Engineer: What surface of the target does this binder cover?

Analyst: A mostly helical face of competence protein ComEA, from unclassified Acidobacteriota, possibly a single domain of it. Nonpolar patches lie beside charged side chains and short loops. All structures and binding effects here come from computation, not measurement.

Engineer: The target sequence is: MIEDMQQRGAKVSEQEFPVILDYLTTHFLGEALQPLNLNTASQIDLEAAGGLLRREAAAVIRYREQHGRFKTLDDLKNVPGLDFKKIENRRDSLVVM

Our starting point is this 68-residue minibinder: SEEEIERLARINRRLSKKIRQGDKDLEKEKNDPDESPAPIAFHAFLKALRAIVRFLLVAMGAPPELLQ

Predicted structure:
Amino acid sequence: MIEDMQQRGAKVSEQEFPVILDYLTTHFLGEALQPLNLNTASQIDLEAAGGLLRREAAAVIRYREQHGRFKTLDDLKNVPGLDFKKIENRRDSLVVM
Amino acid sequence: SEEEIERLARINRRLSKKIRQGDKDLEKEKNDPDESPAPIAFHAFLKALRAIVRFLLVAMGAPPELLQ
């Protein structure tokens, strides 16, 4: 079955398929793998990609609203109720911009 | 080409790292009443993306060690 698909119309598709798929994977994978910016992240972003409990993500948002933009990742030590070890474990996927 | 295989293999490794992190996070807090469904959905999305990447690597003839 796979060989039949490759041999009939797939020659044209095989030449175009890597280009189209690279475009799709680059755009979707780039979004999935991009660092999470703590100053622009939504609560849902913090829960999903950040791995925070709902209460922790809400605390980050509330702290940012009350105290202004984070300047470093270490500022998150001041967020009440946040397990800072979760931030430490994700330094390579978090940014403060 | 070999450049495309190398790029996809690197992507597979990055996805696998995030999926392992998600596995640990979801197991650690699976009984917490404040757990959000968002990380479950994101984790499933990452697994689907990795399945596509792994399928492409196999289809392009990548050696099995690149699927780690």

I only have budget for swaps that improve binding. Does glutamate in place of the binder's Asp25 qualify?

Analyst: It doesn't; predicted binding is flat. Asp25, in the first helix, forms a salt bridge with the target's Arg90. Glutamate keeps the charge, but this candidate's placement is too uncertain to say whether the bridge survives.

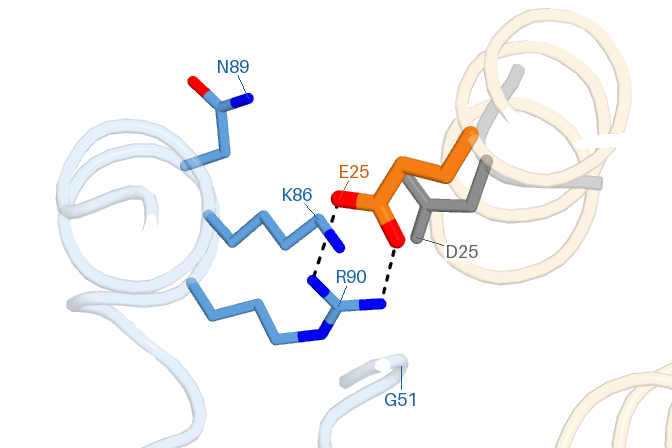
Glutamate in place of Asp25 near the target's Lys86, Asn89 and Arg90, with the old side chain gray, the new one orange and target residues blue. Only one of the repeated predictions is pictured each time, with dashes for its possible hydrogen bonds; the text follows the consensus of the predictions, so the two can differ.

Engineer: Would you expect tyrosine in place of Phe42 to help the binder engage the target?

Analyst: Yes, it is predicted to help, and this becomes the parent sequence for later swaps. Either ring, on the second helix, rests against the target's Ala48 and Ala49. Tyrosine may preserve that fit while offering a hydroxyl to polar neighbors, though contacts also shift elsewhere, leaving the cause unsettled.

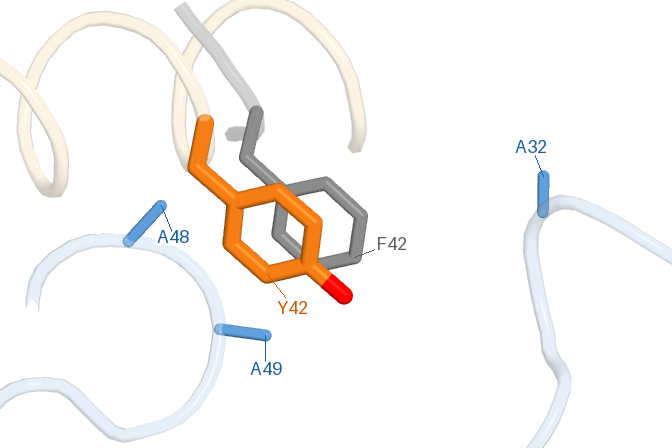
Tyrosine in place of Phe42, with the target's Ala32, Ala48 and Ala49.

Engineer: If asparagine in place of Met60 were the only difference from the parent sequence, would binding remain the same?

Analyst: No, it is expected to decrease. Neither residue at this second-helix position holds a lasting target contact. Elsewhere, the binder's Gln21 loses the target's Asn89, and its Leu49 loses Phe28. Asparagine suits helices poorly, so the harm may come through the binder's own structure.

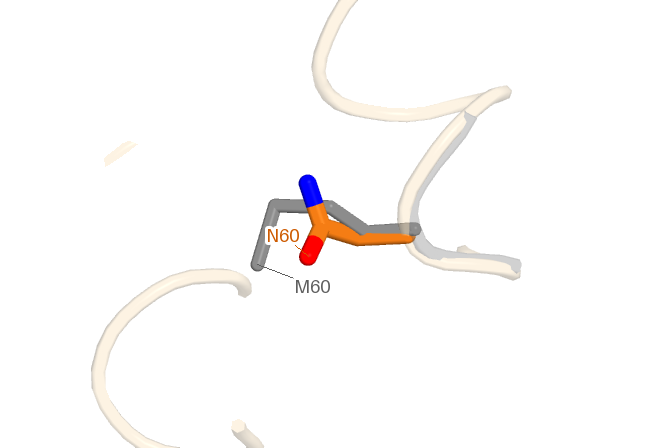
Asparagine in place of Met60, with the old binder laid onto the new pose and no target residue close enough to draw.

Engineer: Does leucine in place of Ala59 earn a share of my budget?

Analyst: It doesn't; computed binding hardly moves. Neither side chain settles against the target from this part of the second helix, so the extra bulk seems to go unused. The binder's Leu49 also loses touch with the target's Leu29.

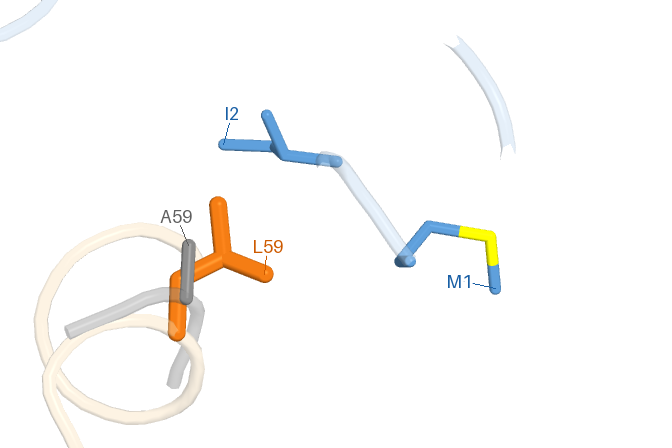
Leucine in place of Ala59, with the target's Met1 and Ile2.

Engineer: Should valine in place of Leu15 help engagement?

Analyst: No, modelled engagement seems unaffected. Both reach from the first helix to the target's Leu33, so a smaller nonpolar side chain apparently suffices.

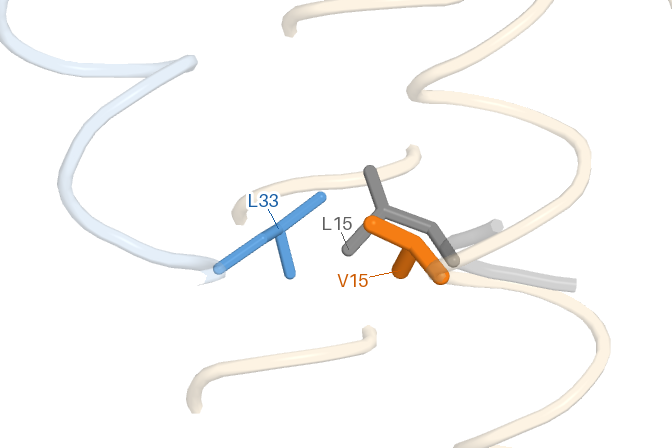
Valine in place of Leu15, with the target's Leu33.

Engineer: With Tyr42 now present, would glutamate in place of Asp25 leave binding the same?

Analyst: Yes, the prediction stays about level. This time the salt bridge to the target's Arg90 is there with either acid, suggesting that the position tolerates the extra length.

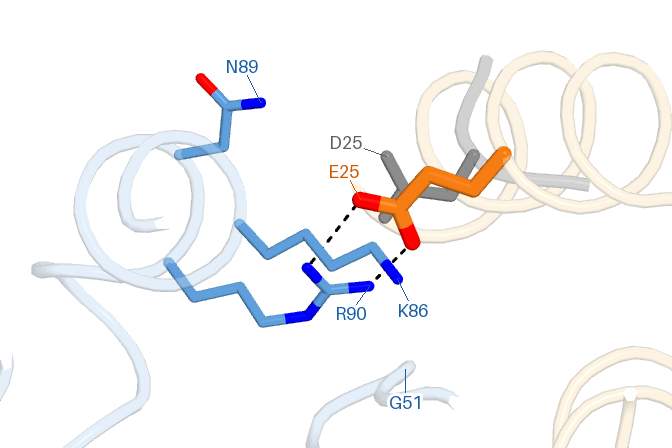
Glutamate in place of Asp25, with the target's Gly51, Lys86, Asn89 and Arg90.

Engineer: Does lysine in place of Val53 qualify as an improvement?

Analyst: It doesn't; predicted binding falls sharply. In the parent sequence, Val53 of the second helix sits against the target's Leu29. Lysine probably forces a charge into that greasy contact, though the candidate has no reliable bound arrangement to confirm it.

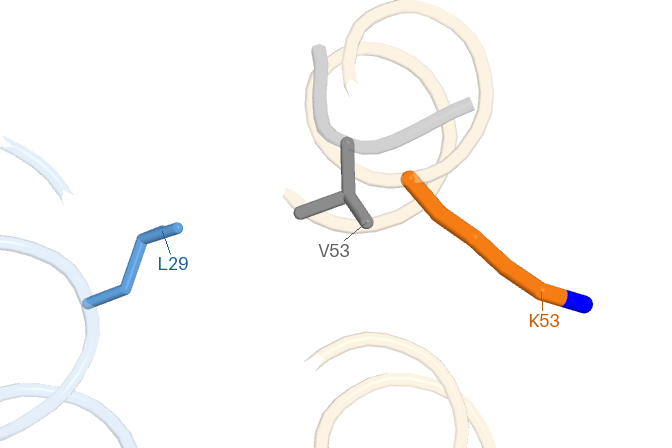
Lysine in place of Val53 near the target's Leu29, with the variant laid onto the earlier design's pose.

Engineer: Would you expect tyrosine in place of Asp32 to help?

Analyst: No, it should hinder engagement, according to the model. Asp32, in the loop between the binder's helices, touches the target's Leu53 and pairs with its Arg55. Tyrosine keeps the leucine contact but cannot form the salt bridge. The binder's nearby Asp34 also loses hydrogen bonds to the backbone of the target's Arg54 and Arg55, so the whole loop seems to loosen its hold.

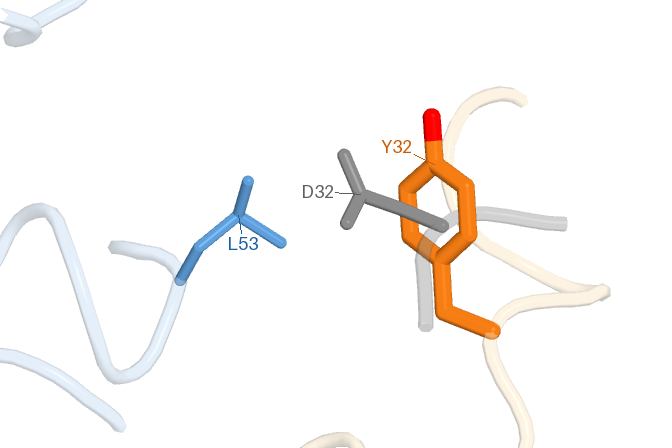
Tyrosine in place of Asp32 beside the target's Leu53, with the old binder laid onto the new pose.

Engineer: If asparagine in place of Glu29 were the only change, would binding hold steady?

Analyst: Yes, it is computed to stay much the same. Glu29, late in the first helix, bridges to the target's Lys86 but lies close to its similarly charged Glu56. Asparagine removes both effects and hydrogen-bonds to the target's Lys86 and Gly51 backbone, still touching Leu53. The gains and losses may cancel.

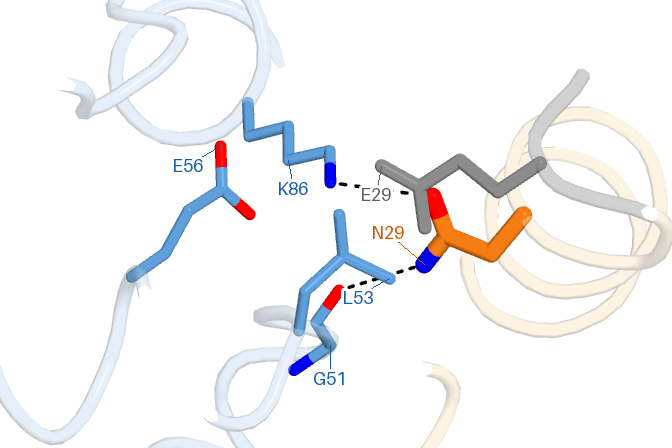
Asparagine in place of Glu29, with the target's Gly51, Leu53, Glu56 and Lys86.

Engineer: Is glutamine in place of Pro39 worth my budget?

Analyst: It is; predicted binding rises substantially, making this the parent sequence. Pro39, early in the second helix, leans on the target's Glu47. Glutamine instead lies against the target's Gly51 and hydrogen-bonds to its backbone. Glycine leaves its backbone accessible, and proline has no polar side chain to exploit that. The new bond plausibly outweighs the contacts lost by the binder's Asp34 and Ala38.

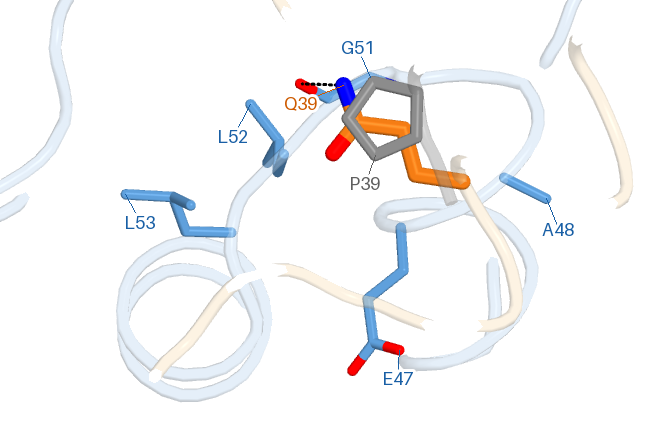
Glutamine in place of Pro39, with the target's Glu47, Ala48, Gly51, Leu52 and Leu53.

Engineer: Would histidine in place of Gln21 help the binder engage?

Analyst: No, engagement looks unchanged in the prediction. Both polar residues meet the target's Asn89 from the first helix. The binder's Asp25 picks up a contact with the target's Lys86, to no evident benefit.

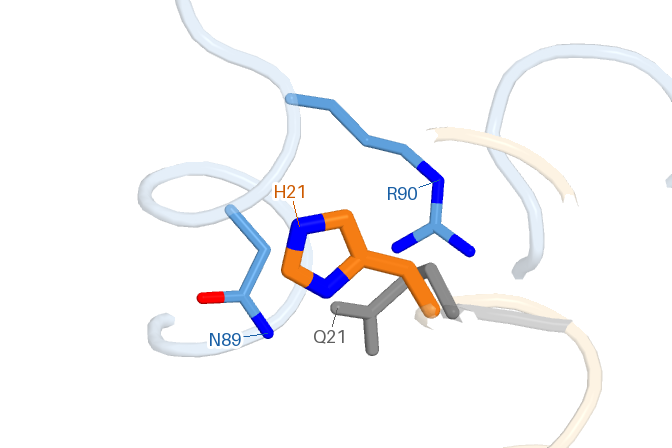
Histidine in place of Gln21, with the target's Asn89 and Arg90.

Engineer: On the current parent sequence, would leucine in place of Ala59 leave binding as it is?

Analyst: Yes, it is expected to stay about the same. Ala59 now touches the target's Phe17, whereas leucine finds no regular partner. That contact seems to contribute little.

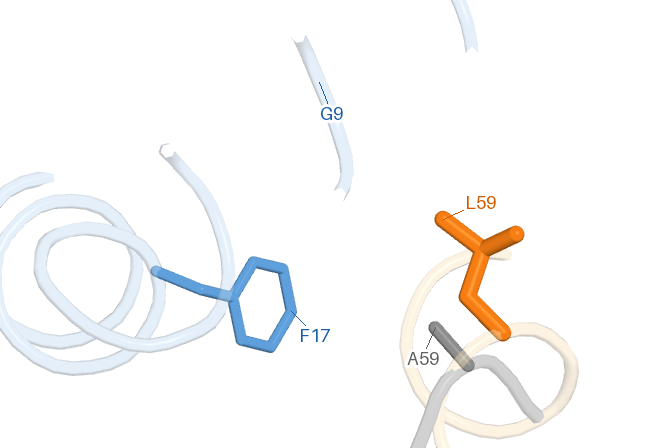
Leucine in place of Ala59, with the target's Gly9 and Phe17.

Engineer: Does arginine in place of the binder's Lys17 make the cut?

Analyst: It doesn't; modelled binding is flat. Both form a salt bridge from the first helix to the target's Asp92, so either positive side chain appears to serve.

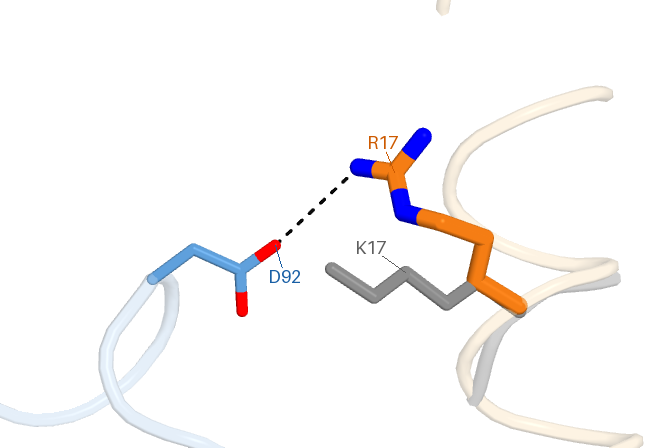
Arginine in place of Lys17, with the target's Asp92.

Engineer: Would you expect lysine in place of Phe45 to help?

Analyst: Yes, it should help, by the prediction, and this candidate becomes the parent sequence. Phe45, on the second helix, only grazes the target's Ala32. Lysine brushes both Ala32 and Glu31. A positive charge near that acid may serve better than an underused ring, but no salt bridge appears, and such light contacts don't fully explain the gain.

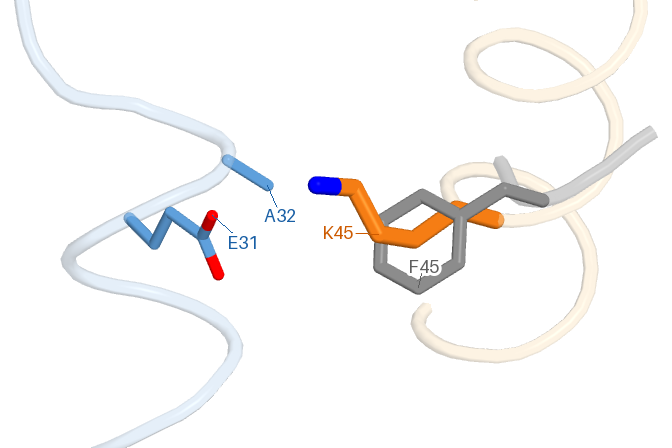
Lysine in place of Phe45, with the target's Glu31 and Ala32.

Engineer: If lysine in place of Glu35 were the only difference, would binding remain the same?

Analyst: Yes, roughly, as computed. Either loop residue just skims the target's Leu53 and Arg54, perhaps too lightly for the charge reversal to matter. The binder's Asp34 regains a hydrogen bond to the backbone of the target's Arg55 without changing the outcome.

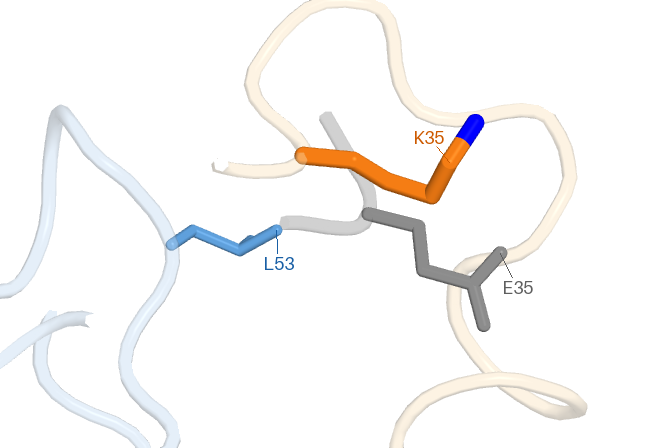
Lysine in place of Glu35, with the target's Leu53.

Engineer: Does phenylalanine in place of Leu56 qualify for the budget?

Analyst: It doesn't; predicted binding stays level. Leu56, on the second helix, scarcely reaches the target's Leu21, while the larger ring settles against its Phe17 and Leu24. Why that added nonpolar contact brings no gain is unclear.

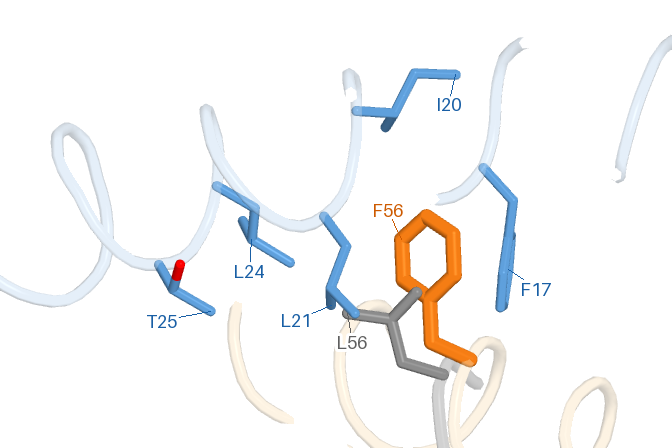
Phenylalanine in place of Leu56, with the target's Phe17, Ile20, Leu21, Leu24 and Thr25.

Engineer: Which design comes out best overall?

Analyst: The one carrying Gln39, Tyr42 and Lys45: SEEEIERLARINRRLSKKIRQGDKDLEKEKNDPDESPAQIAYHAKLKALRAIVRFLLVAMGAPPELLQ

It is predicted to bind far better than the start, with a confidently modelled interface. Here Tyr42 also hydrogen-bonds to the backbone of the target's Ala32, a possible role for its hydroxyl.

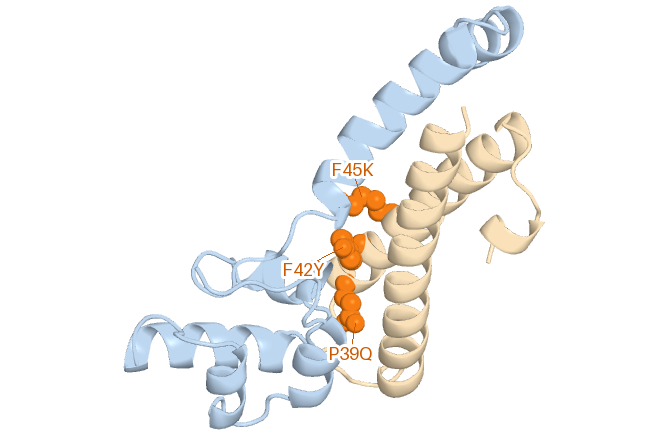
The whole final complex, with the target pale blue, the binder pale orange and side chains that differ from the start as orange spheres.

Engineer: So what does this target want from a binder?

Analyst: The predictions favor nonpolar side chains at binder positions 11, 15, 49 and 53, covering the target's Phe28, Leu29 and Leu33. They also favor residues that can hydrogen-bond to the target's backbone: glutamine at 39 for Gly51, and tyrosine at 42, which also covers Ala48 and Ala49. At 45, lysine is preferred to phenylalanine.

Around these, the modelled interface pairs the binder's acids at 32 and 34 with the target's Arg55, an acid at 25 with Arg90, and a positive residue at 17 with Asp92. The predictions argue against lysine at 53, trading the acid at 32 for tyrosine, and asparagine at 60, even though that position makes no lasting target contact. Extra bulk at 56 or 59 offers no expected gain.